Client: The target is a DUF1727 domain-containing protein from an unclassified Dietzia: MGADPAAAVRAVEVVDDVAGRYSTVDVDGRAAHLLLAKNPAGWQEALGMIDASADGLVIAVNGQVADGVDLSWLWDVRFESFEGVSVYASGERAADLSVRLSYAGVEHKLEPDPLSAIRRCPPGRVEVLANYTAFRDLGRAIAARKEQQP

The starting minibinder is: QNKKDEEEADARLLELIKDFKEAQKNNSKEALKKVIEKFDELHKEYGGFPFFRRFFEHLAKDISRFWRELERQ

Predicted starting complex, target first:
Amino acid sequence: MGADPAAAVRAVEVVDDVAGRYSTVDVDGRAAHLLLAKNPAGWQEALGMIDASADGLVIAVNGQVADGVDLSWLWDVRFESFEGVSVYASGERAADLSVRLSYAGVEHKLEPDPLSAIRRCPPGRVEVLANYTAFRDLGRAIAARKEQQP
Amino acid sequence: QNKKDEEEADARLLELIKDFKEAQKNNSKEALKKVIEKFDELHKEYGGFPFFRRFFEHLAKDISRFWRELERQ
């Protein structure tokens, strides 16, 4: 009976966070620009906005219920190479993402943990593109890390 | 267990991608025939999973295009 009210409020807050689609967080000298994208058109737009002078790009994909378990939408997104950018395939479904990126000829490395992927990028500007739960989980990991580093 | 099976499938599909790109690089009809055989085997095993179904749909189109290109030579 009835959804958990706190869960419903959290879901509404995430939906309403359109203005927060760019969030900048420092991680050991990496200025991580976190972007949430929810559908193929949004992913295509976000990829087009990636600054080619970025030092790193982390693409993080989960497949939890809130994301839609089916990742077939990755095939509706056009992926292109980023010359001179360290690219990481990340998230719970990083292996599937790696197949999609490899098919597109996009050079990348596999690092399932998005926070670790950011730290493996060169110091500088790191673009992070994630679907819903990958974005949420990364935000939580960053927040937890800051609480431990007064 | 599904995660391990999915990772095994991903690894086999990565190898198929490599084989197809090598066939293209070498402009090789014989290599492409081997790719098609491997495609059919993997499609039978994994083609029912939505993500992999889309993989096979895209690759089939690219294979058909390359095959037609080879036939014109």

Consultant: Every structure and binding outcome here is computed rather than measured.

Client: Does D19E with K21H strengthen or weaken the complex?

Consultant: Strengthens it, by prediction, so this variant becomes the template, the design that further swaps build on. On the binder's first helix, Lys21 hydrogen-bonds to the backbone of target Ser102, whereas His21 rests against target Tyr103. Binder Leu13 and Ile17 also gain contact with target Val99, and binder Pro50 gains a backbone hydrogen bond to target Ser72. Position 19 has no lasting contact either way, so His21 is the likelier contributor, though neither swap is tested alone.

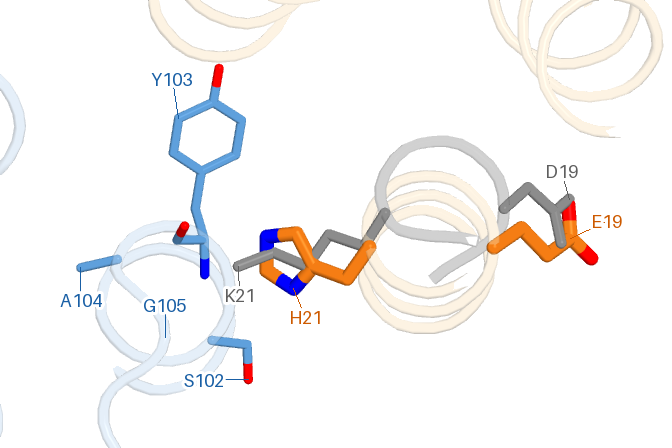
K21H and D19E, with target Ser102 and Tyr103; old side chains are gray, new ones orange and target residues blue. Dashes in these pictures mark polar contacts in a single prediction; a bond that most other predictions lack is treated as absent in the text.

Client: I'm thinking about P50L with H58V. Worth it?

Consultant: Probably not; binding is predicted to fall sharply. Both sit on the binder's third helix. Leu50 still touches target Asp70, and Val58 target Trp75 and Tyr103, but the backbone hydrogen bonds these positions made to Ser72 and Tyr103 disappear, as does binder Arg54's bond to Ser72. Nonpolar contact may not compensate for them.

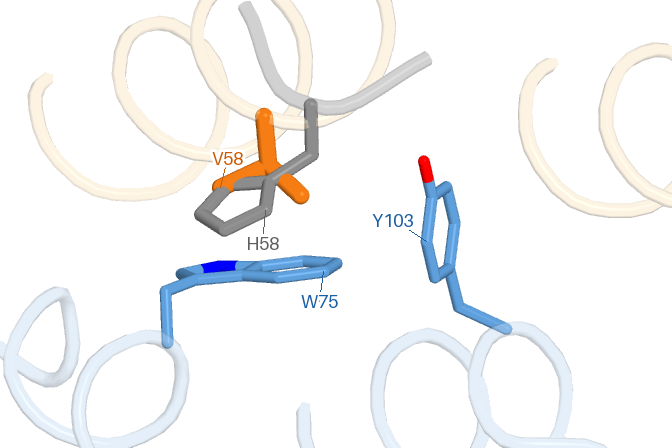
H58V beside target Trp75 and Tyr103.

Client: Does F51M with R54K disrupt association with the target?

Consultant: Yes, severe disruption is predicted. Binder Phe51 nestles among target Leu71, Leu74, Trp75, Asp96 and Val99, while Met51 reaches only Asp70 and Asp96. Binder Lys54 keeps the salt bridge to target Asp76 but loses the hydrogen bond to Ser72. A flexible chain probably fills this largely hydrophobic patch less well than a ring.

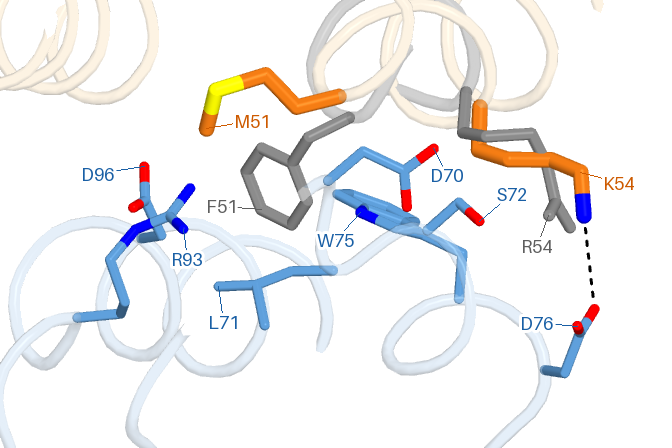
F51M and R54K among target Asp70, Leu71, Ser72, Trp75, Asp76 and Asp96.

Client: Summarise the binding consequence of E6P with D62S.

Consultant: Reduced binding is predicted. Binder Pro6 removes a negative charge near target Asp96, and binder Ser62 retains the hydrogen bond to target Tyr103. However, that tyrosine loses its contact with binder Phe55 and its backbone hydrogen bond with binder Leu59. Proline may also unsettle the first helix.

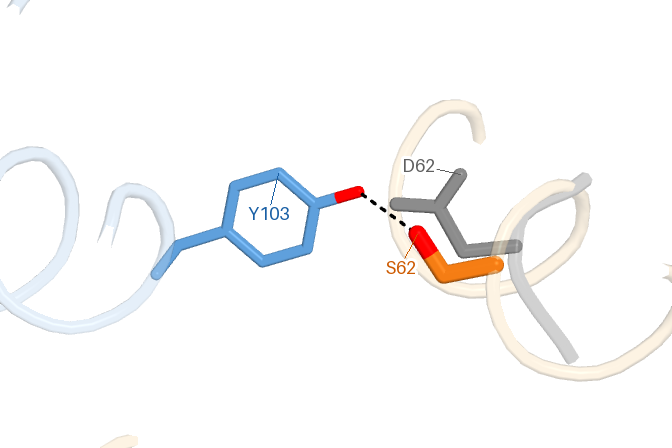
D62S beside target Tyr103.

Client: Do H21T and F55T make the complex stronger or weaker?

Consultant: Much weaker, as modelled. In the template, binder His21 leans on target Tyr103, and binder Phe55 spans target Trp75, Val99 and Tyr103. The variant cannot be placed reliably, so its contacts are unknown; threonine may be too small to replace these rings.

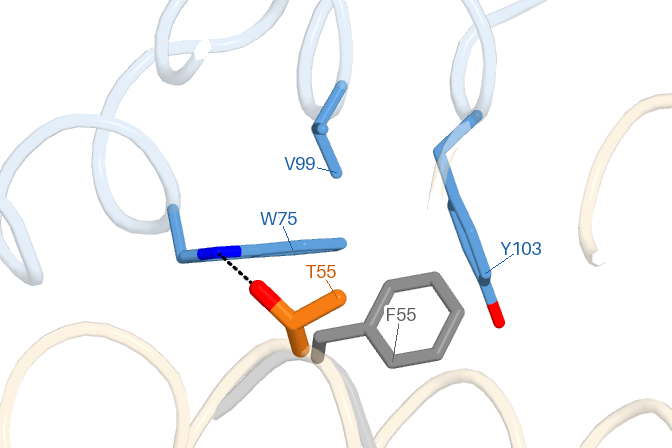
F55T with target Trp75, Val99 and Tyr103.

Client: Would L14I with L59Y be worthwhile?

Consultant: Probably not; predicted binding drops steeply, and no dependable bound arrangement emerges. Binder Leu14 normally meets target Val99, and binder Leu59 meets target Tyr103. Tyrosine could be too bulky at 59, but that is an inference.

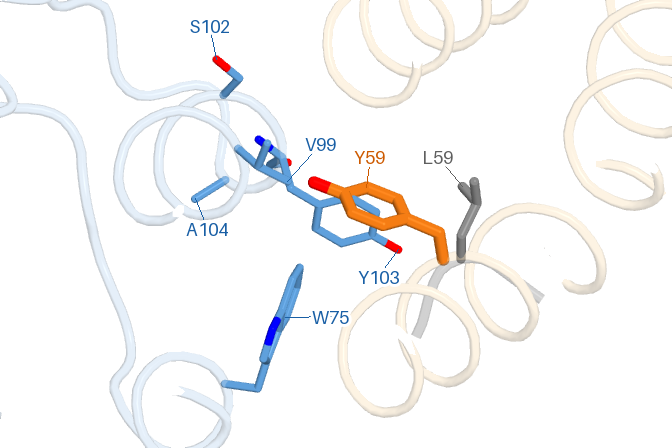
L59Y overlaid on the template's pose, near target Trp75, Val99 and Tyr103.

Client: Is association disrupted by R54V with F55W?

Consultant: Yes, heavily, according to a prediction that leaves the binder's placement uncertain. Valine cannot reproduce binder Arg54's salt bridge to target Asp76, and tryptophan may crowd the space binder Phe55 occupies between target Trp75 and Tyr103.

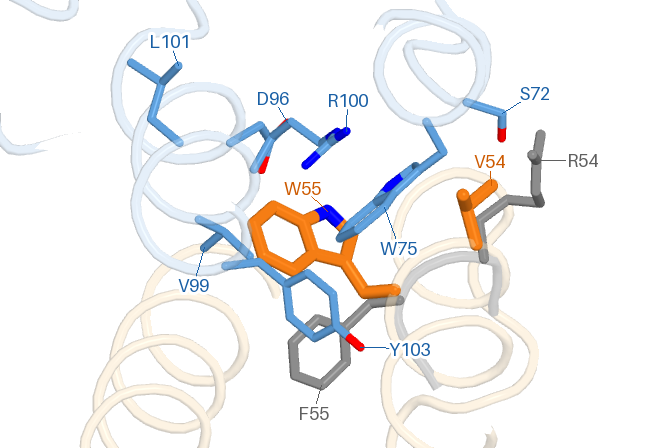
R54V and F55W superimposed on the template's pose, with target Ser72, Trp75, Val99 and Tyr103.

Client: Sum up what F51Y with F55W does to binding.

Consultant: Greatly reduced binding is expected, with no trustworthy structure of the complex. Both binder phenylalanines lie against target Trp75 and Val99 in the template. Their replacements remain aromatic, which suggests that size and polarity matter here too.

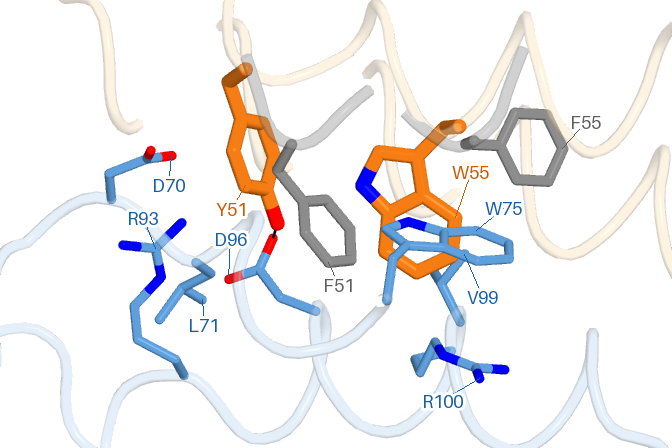
F51Y and F55W among target Leu71, Trp75, Asp96 and Val99.

Client: Does I17A with F55T strengthen or weaken the complex?

Consultant: Weakens it greatly in the prediction, and the binder finds no convincing position. Binder Ile17 and Phe55 ordinarily cover target Val99 and Tyr103 from different helices. Shrinking both plausibly leaves that hydrophobic surface poorly covered.

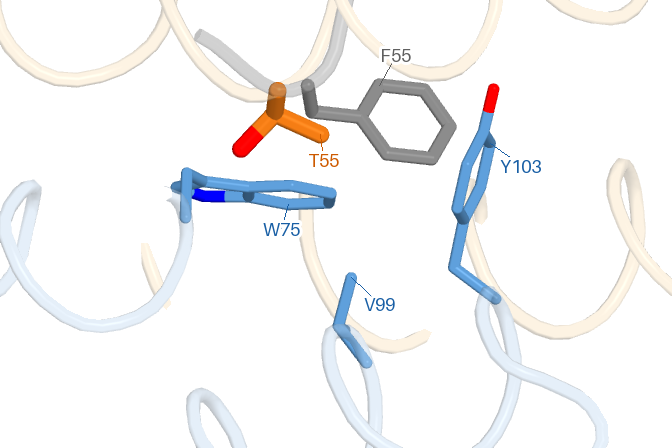
F55T laid onto the template's pose, beside target Trp75, Val99 and Tyr103.

Client: How about R54N with L59F? Worth making?

Consultant: Probably not; a large loss of binding is predicted. Binder Asn54 still touches target Trp75 but lacks arginine's links to Ser72 and Asp76. Binder Phe59 stays against target Tyr103 without the backbone hydrogen bond. Binder Leu13 and Ile17 also leave target Val99, hinting at a wider shift.

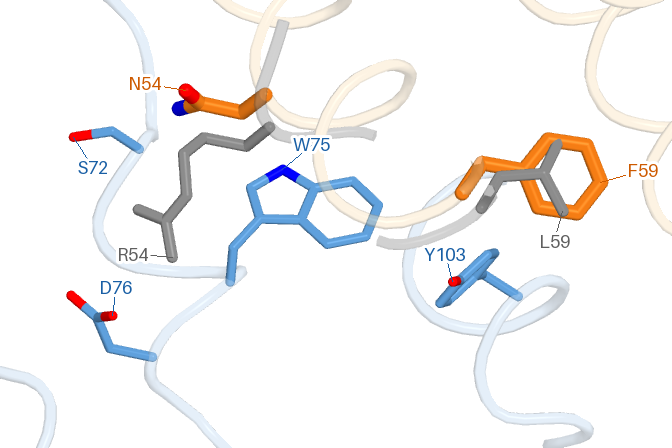
R54N and L59F with target Ser72, Trp75, Asp76 and Tyr103.

Client: Does L14I with R54I disrupt association?

Consultant: No, predicted association is about the same, and the template stays. Binder Ile14 reaches target Ser98 and Ser102 as well as Val99. Binder Ile54 lies against target Ser72 and Trp75, giving up arginine's hydrogen bond and salt bridge, while binder Phe51 loses some contact. Gains may offset losses, but the salt bridge appears dispensable in this pairing. The result also points toward L59Y as the trouble in the earlier L14I variant.

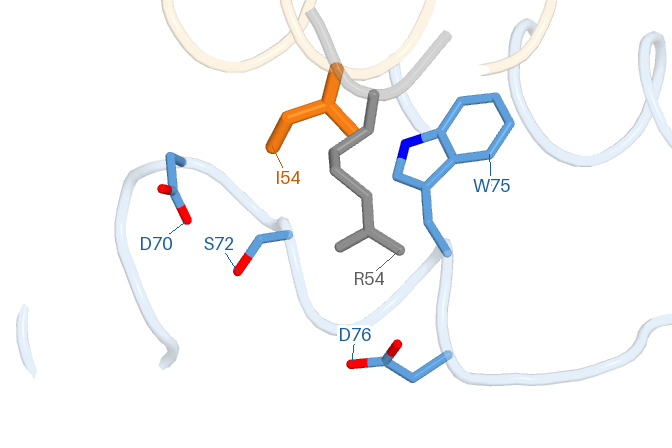
R54I near target Ser72, Trp75 and Asp76.

Client: What is the binding consequence of F51K with D62K?

Consultant: Far poorer computed binding, with no reliable placement. Lysine at binder position 51 would bring a charge against target Leu71, Leu74 and Trp75, where burial is probably costly. The other swap reverses the charge of binder Asp62, a hydrogen-bond partner of target Tyr103.

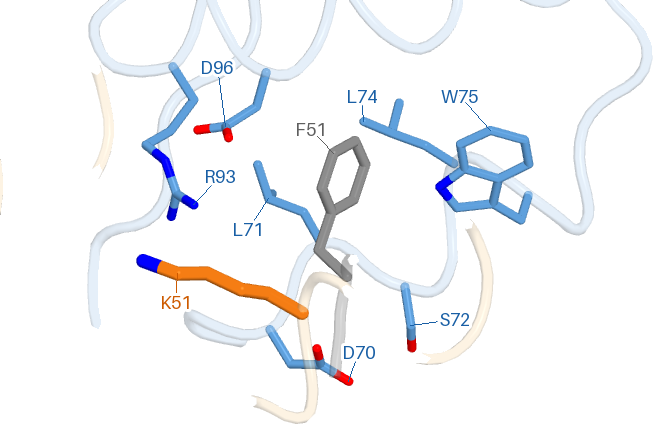
F51K among target Leu71, Leu74, Trp75 and Asp96.

Client: Is the complex stronger or weaker with D10G and F55W?

Consultant: Far weaker, by prediction, and its geometry is unresolved. Glycine removes the side chain with which binder Asp10 meets target Ala95, Asp96 and Val99, and tends to destabilise helices. Tryptophan at binder position 55 again accompanies a steep fall, though never as a lone swap.

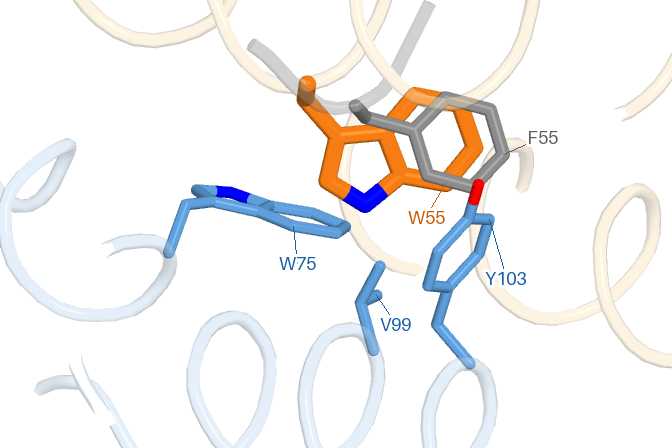
F55W beside target Trp75, Val99 and Tyr103.

Client: I'm considering F51M with F52N. Worth it?

Consultant: Probably not; binding is expected to fall a long way. Of binder Phe51's broad footprint, Met51 keeps only target Asp96. Binder Phe52 merely grazes that residue, and Asn52 makes no persistent contact. Both methionine variants lose the hydrophobic contacts at 51, supporting a need for the ring.

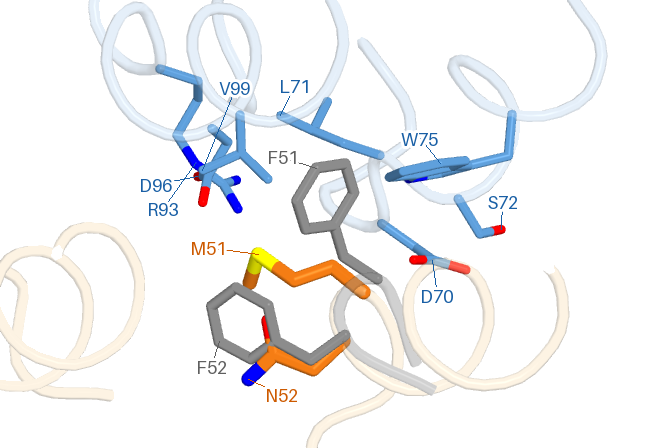
F51M and F52N with target Leu71, Trp75, Asp96 and Val99.

Client: Do D10N and L59K disrupt association?

Consultant: Yes, severely in the prediction, leaving no credible arrangement to inspect. Asparagine at binder position 10 should ease repulsion from target Asp96, but lysine puts a charge where binder Leu59 meets the ring of target Tyr103. That cost may outweigh any relief.

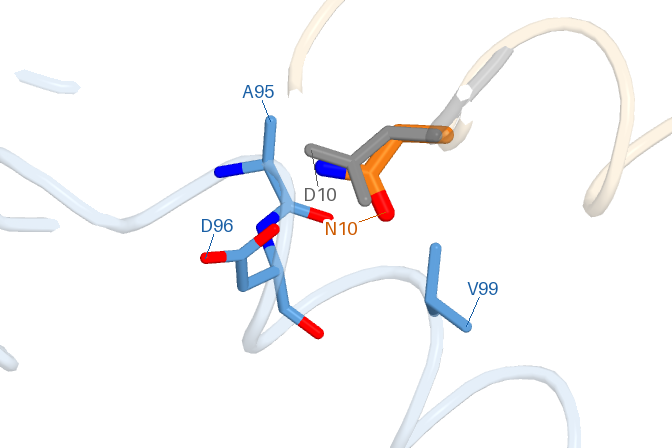
D10N overlaid on the template's pose, by target Ala95, Asp96 and Val99.

Client: Summarise the effect of H58S with L59A on binding.

Consultant: Much reduced binding is predicted. Binder Ser58 still touches target Trp75 and Tyr103, binder Ala59 still touches Tyr103, and their backbone hydrogen bonds persist. Binder Phe55 loses target Val99, but the contacts hardly explain so large a drop. Smaller side chains may simply bury less surface.

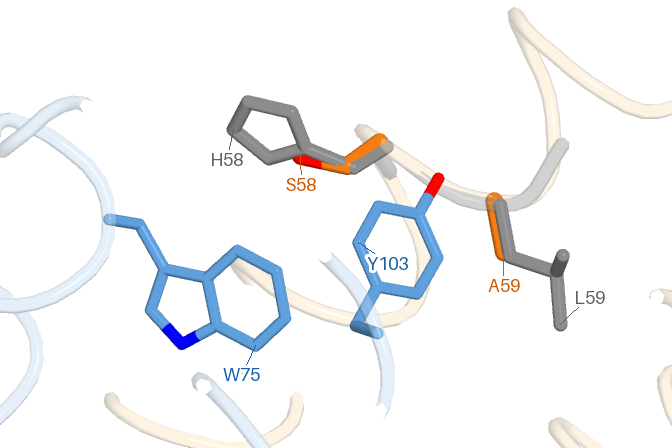
H58S and L59A beside target Trp75 and Tyr103.

Client: Does E6Y with D10L strengthen or weaken the complex?

Consultant: Strengthens it, as modelled, and this variant becomes the template. Binder Glu6 and Asp10 both hold negative charge near target Asp96. Tyr6 instead rests on Asp96 and hydrogen-bonds to it and to target Arg93. Leu10 keeps contact with target Ala95, Asp96 and Val99, though the hydrogen bond to the Asp96 backbone goes, and binder Phe55 slips off Val99. Less repulsion and better packing probably both help, but the swaps' contributions cannot be separated.

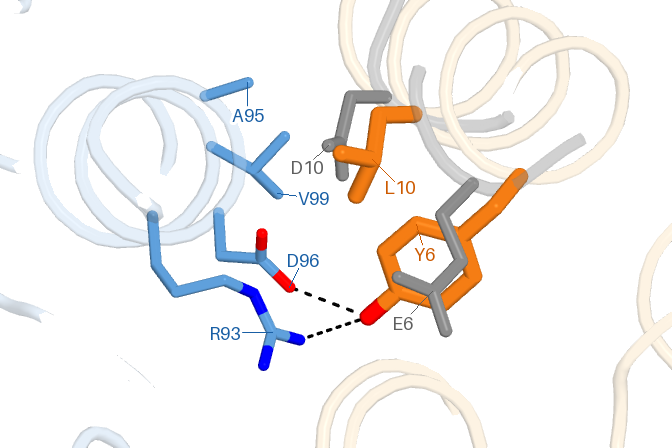
E6Y and D10L with target Arg93, Ala95, Asp96 and Val99.

Client: Is L10Y with L13M worth a try?

Consultant: Probably not; predicted binding falls far below the new template's. Binder Tyr10 adds a hydrogen bond to target Asp96, and binder Met13 keeps leucine's contact with target Val99. But binder Tyr6 loses its hold on target Arg93 and Asp96, perhaps displaced by the bulky ring one helical turn away.

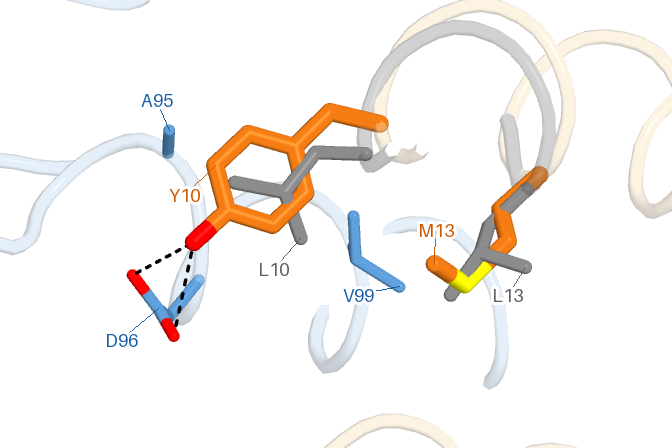
L10Y and L13M near target Ala95, Asp96 and Val99.

Client: Does R54W with F55L disrupt association?

Consultant: Yes, weaker association is predicted. Binder Trp54 lies against target Ser72 and Trp75 without arginine's polar links, while binder Leu55 keeps target Trp75 but loses Tyr103. Binder Tyr6, Leu13 and Ile17 also shed contacts. Since isoleucine is tolerated at 54 in one pairing, the missing ring at 55 may matter, though so may tryptophan's bulk.

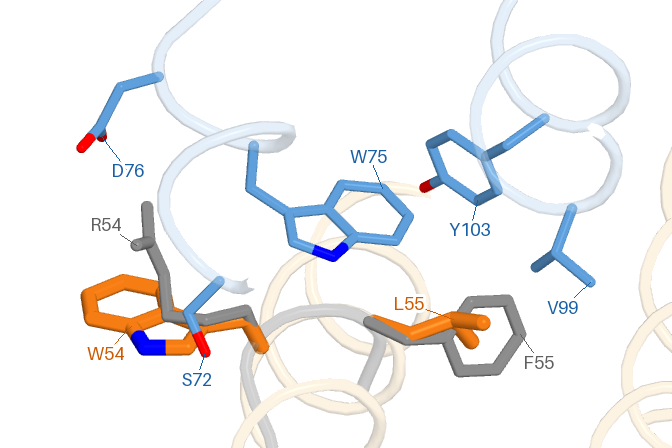
R54W and F55L with target Ser72, Trp75, Asp76 and Tyr103.

Client: Which design comes out best overall?

Consultant: The template carrying E6Y, D10L, D19E and K21H, which has a confidently modelled interface and is predicted to bind better than the start: QNKKDYEEALARLLELIKEFHEAQKNNSKEALKKVIEKFDELHKEYGGFPFFRRFFEHLAKDISRFWRELERQ

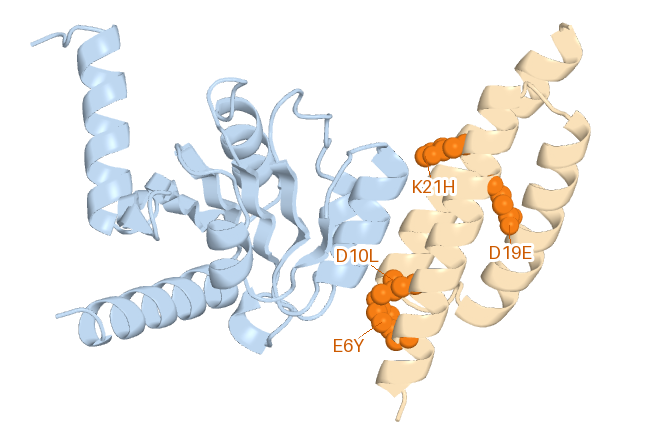
The final complex, with the target pale blue, the binder pale orange and side chains changed from the start as orange spheres.

Client: So what does this target want from a binder?

Consultant: The predictions favor hydrophobic cover over target Trp75, Val99 and Tyr103, supported by hydrogen bonds. On the binder's third helix, that means phenylalanine at 51 and 55, with His58, Leu59 and Asp62 gathered around target Tyr103, and binder Pro50 beside target Asp70 and Ser72. Binder Arg54 pairs with target Asp76, although isoleucine serves about as well alongside L14I.

On the first helix, they favor uncharged residues facing target Asp96: a hydrogen-bonding tyrosine at 6 and a leucine at 10. Binder Leu13 and Leu14 supply aliphatic cover for target Val99, while binder Ile17 and the His21 ring meet target Tyr103.

They disfavor acidic side chains near target Asp96, replacing either interface phenylalanine, shrinking binder positions 58 and 59 together, an aromatic or lysine at 59, and tyrosine at 10 beside Tyr6. Because the swaps come in pairs, each single-position preference remains an inference.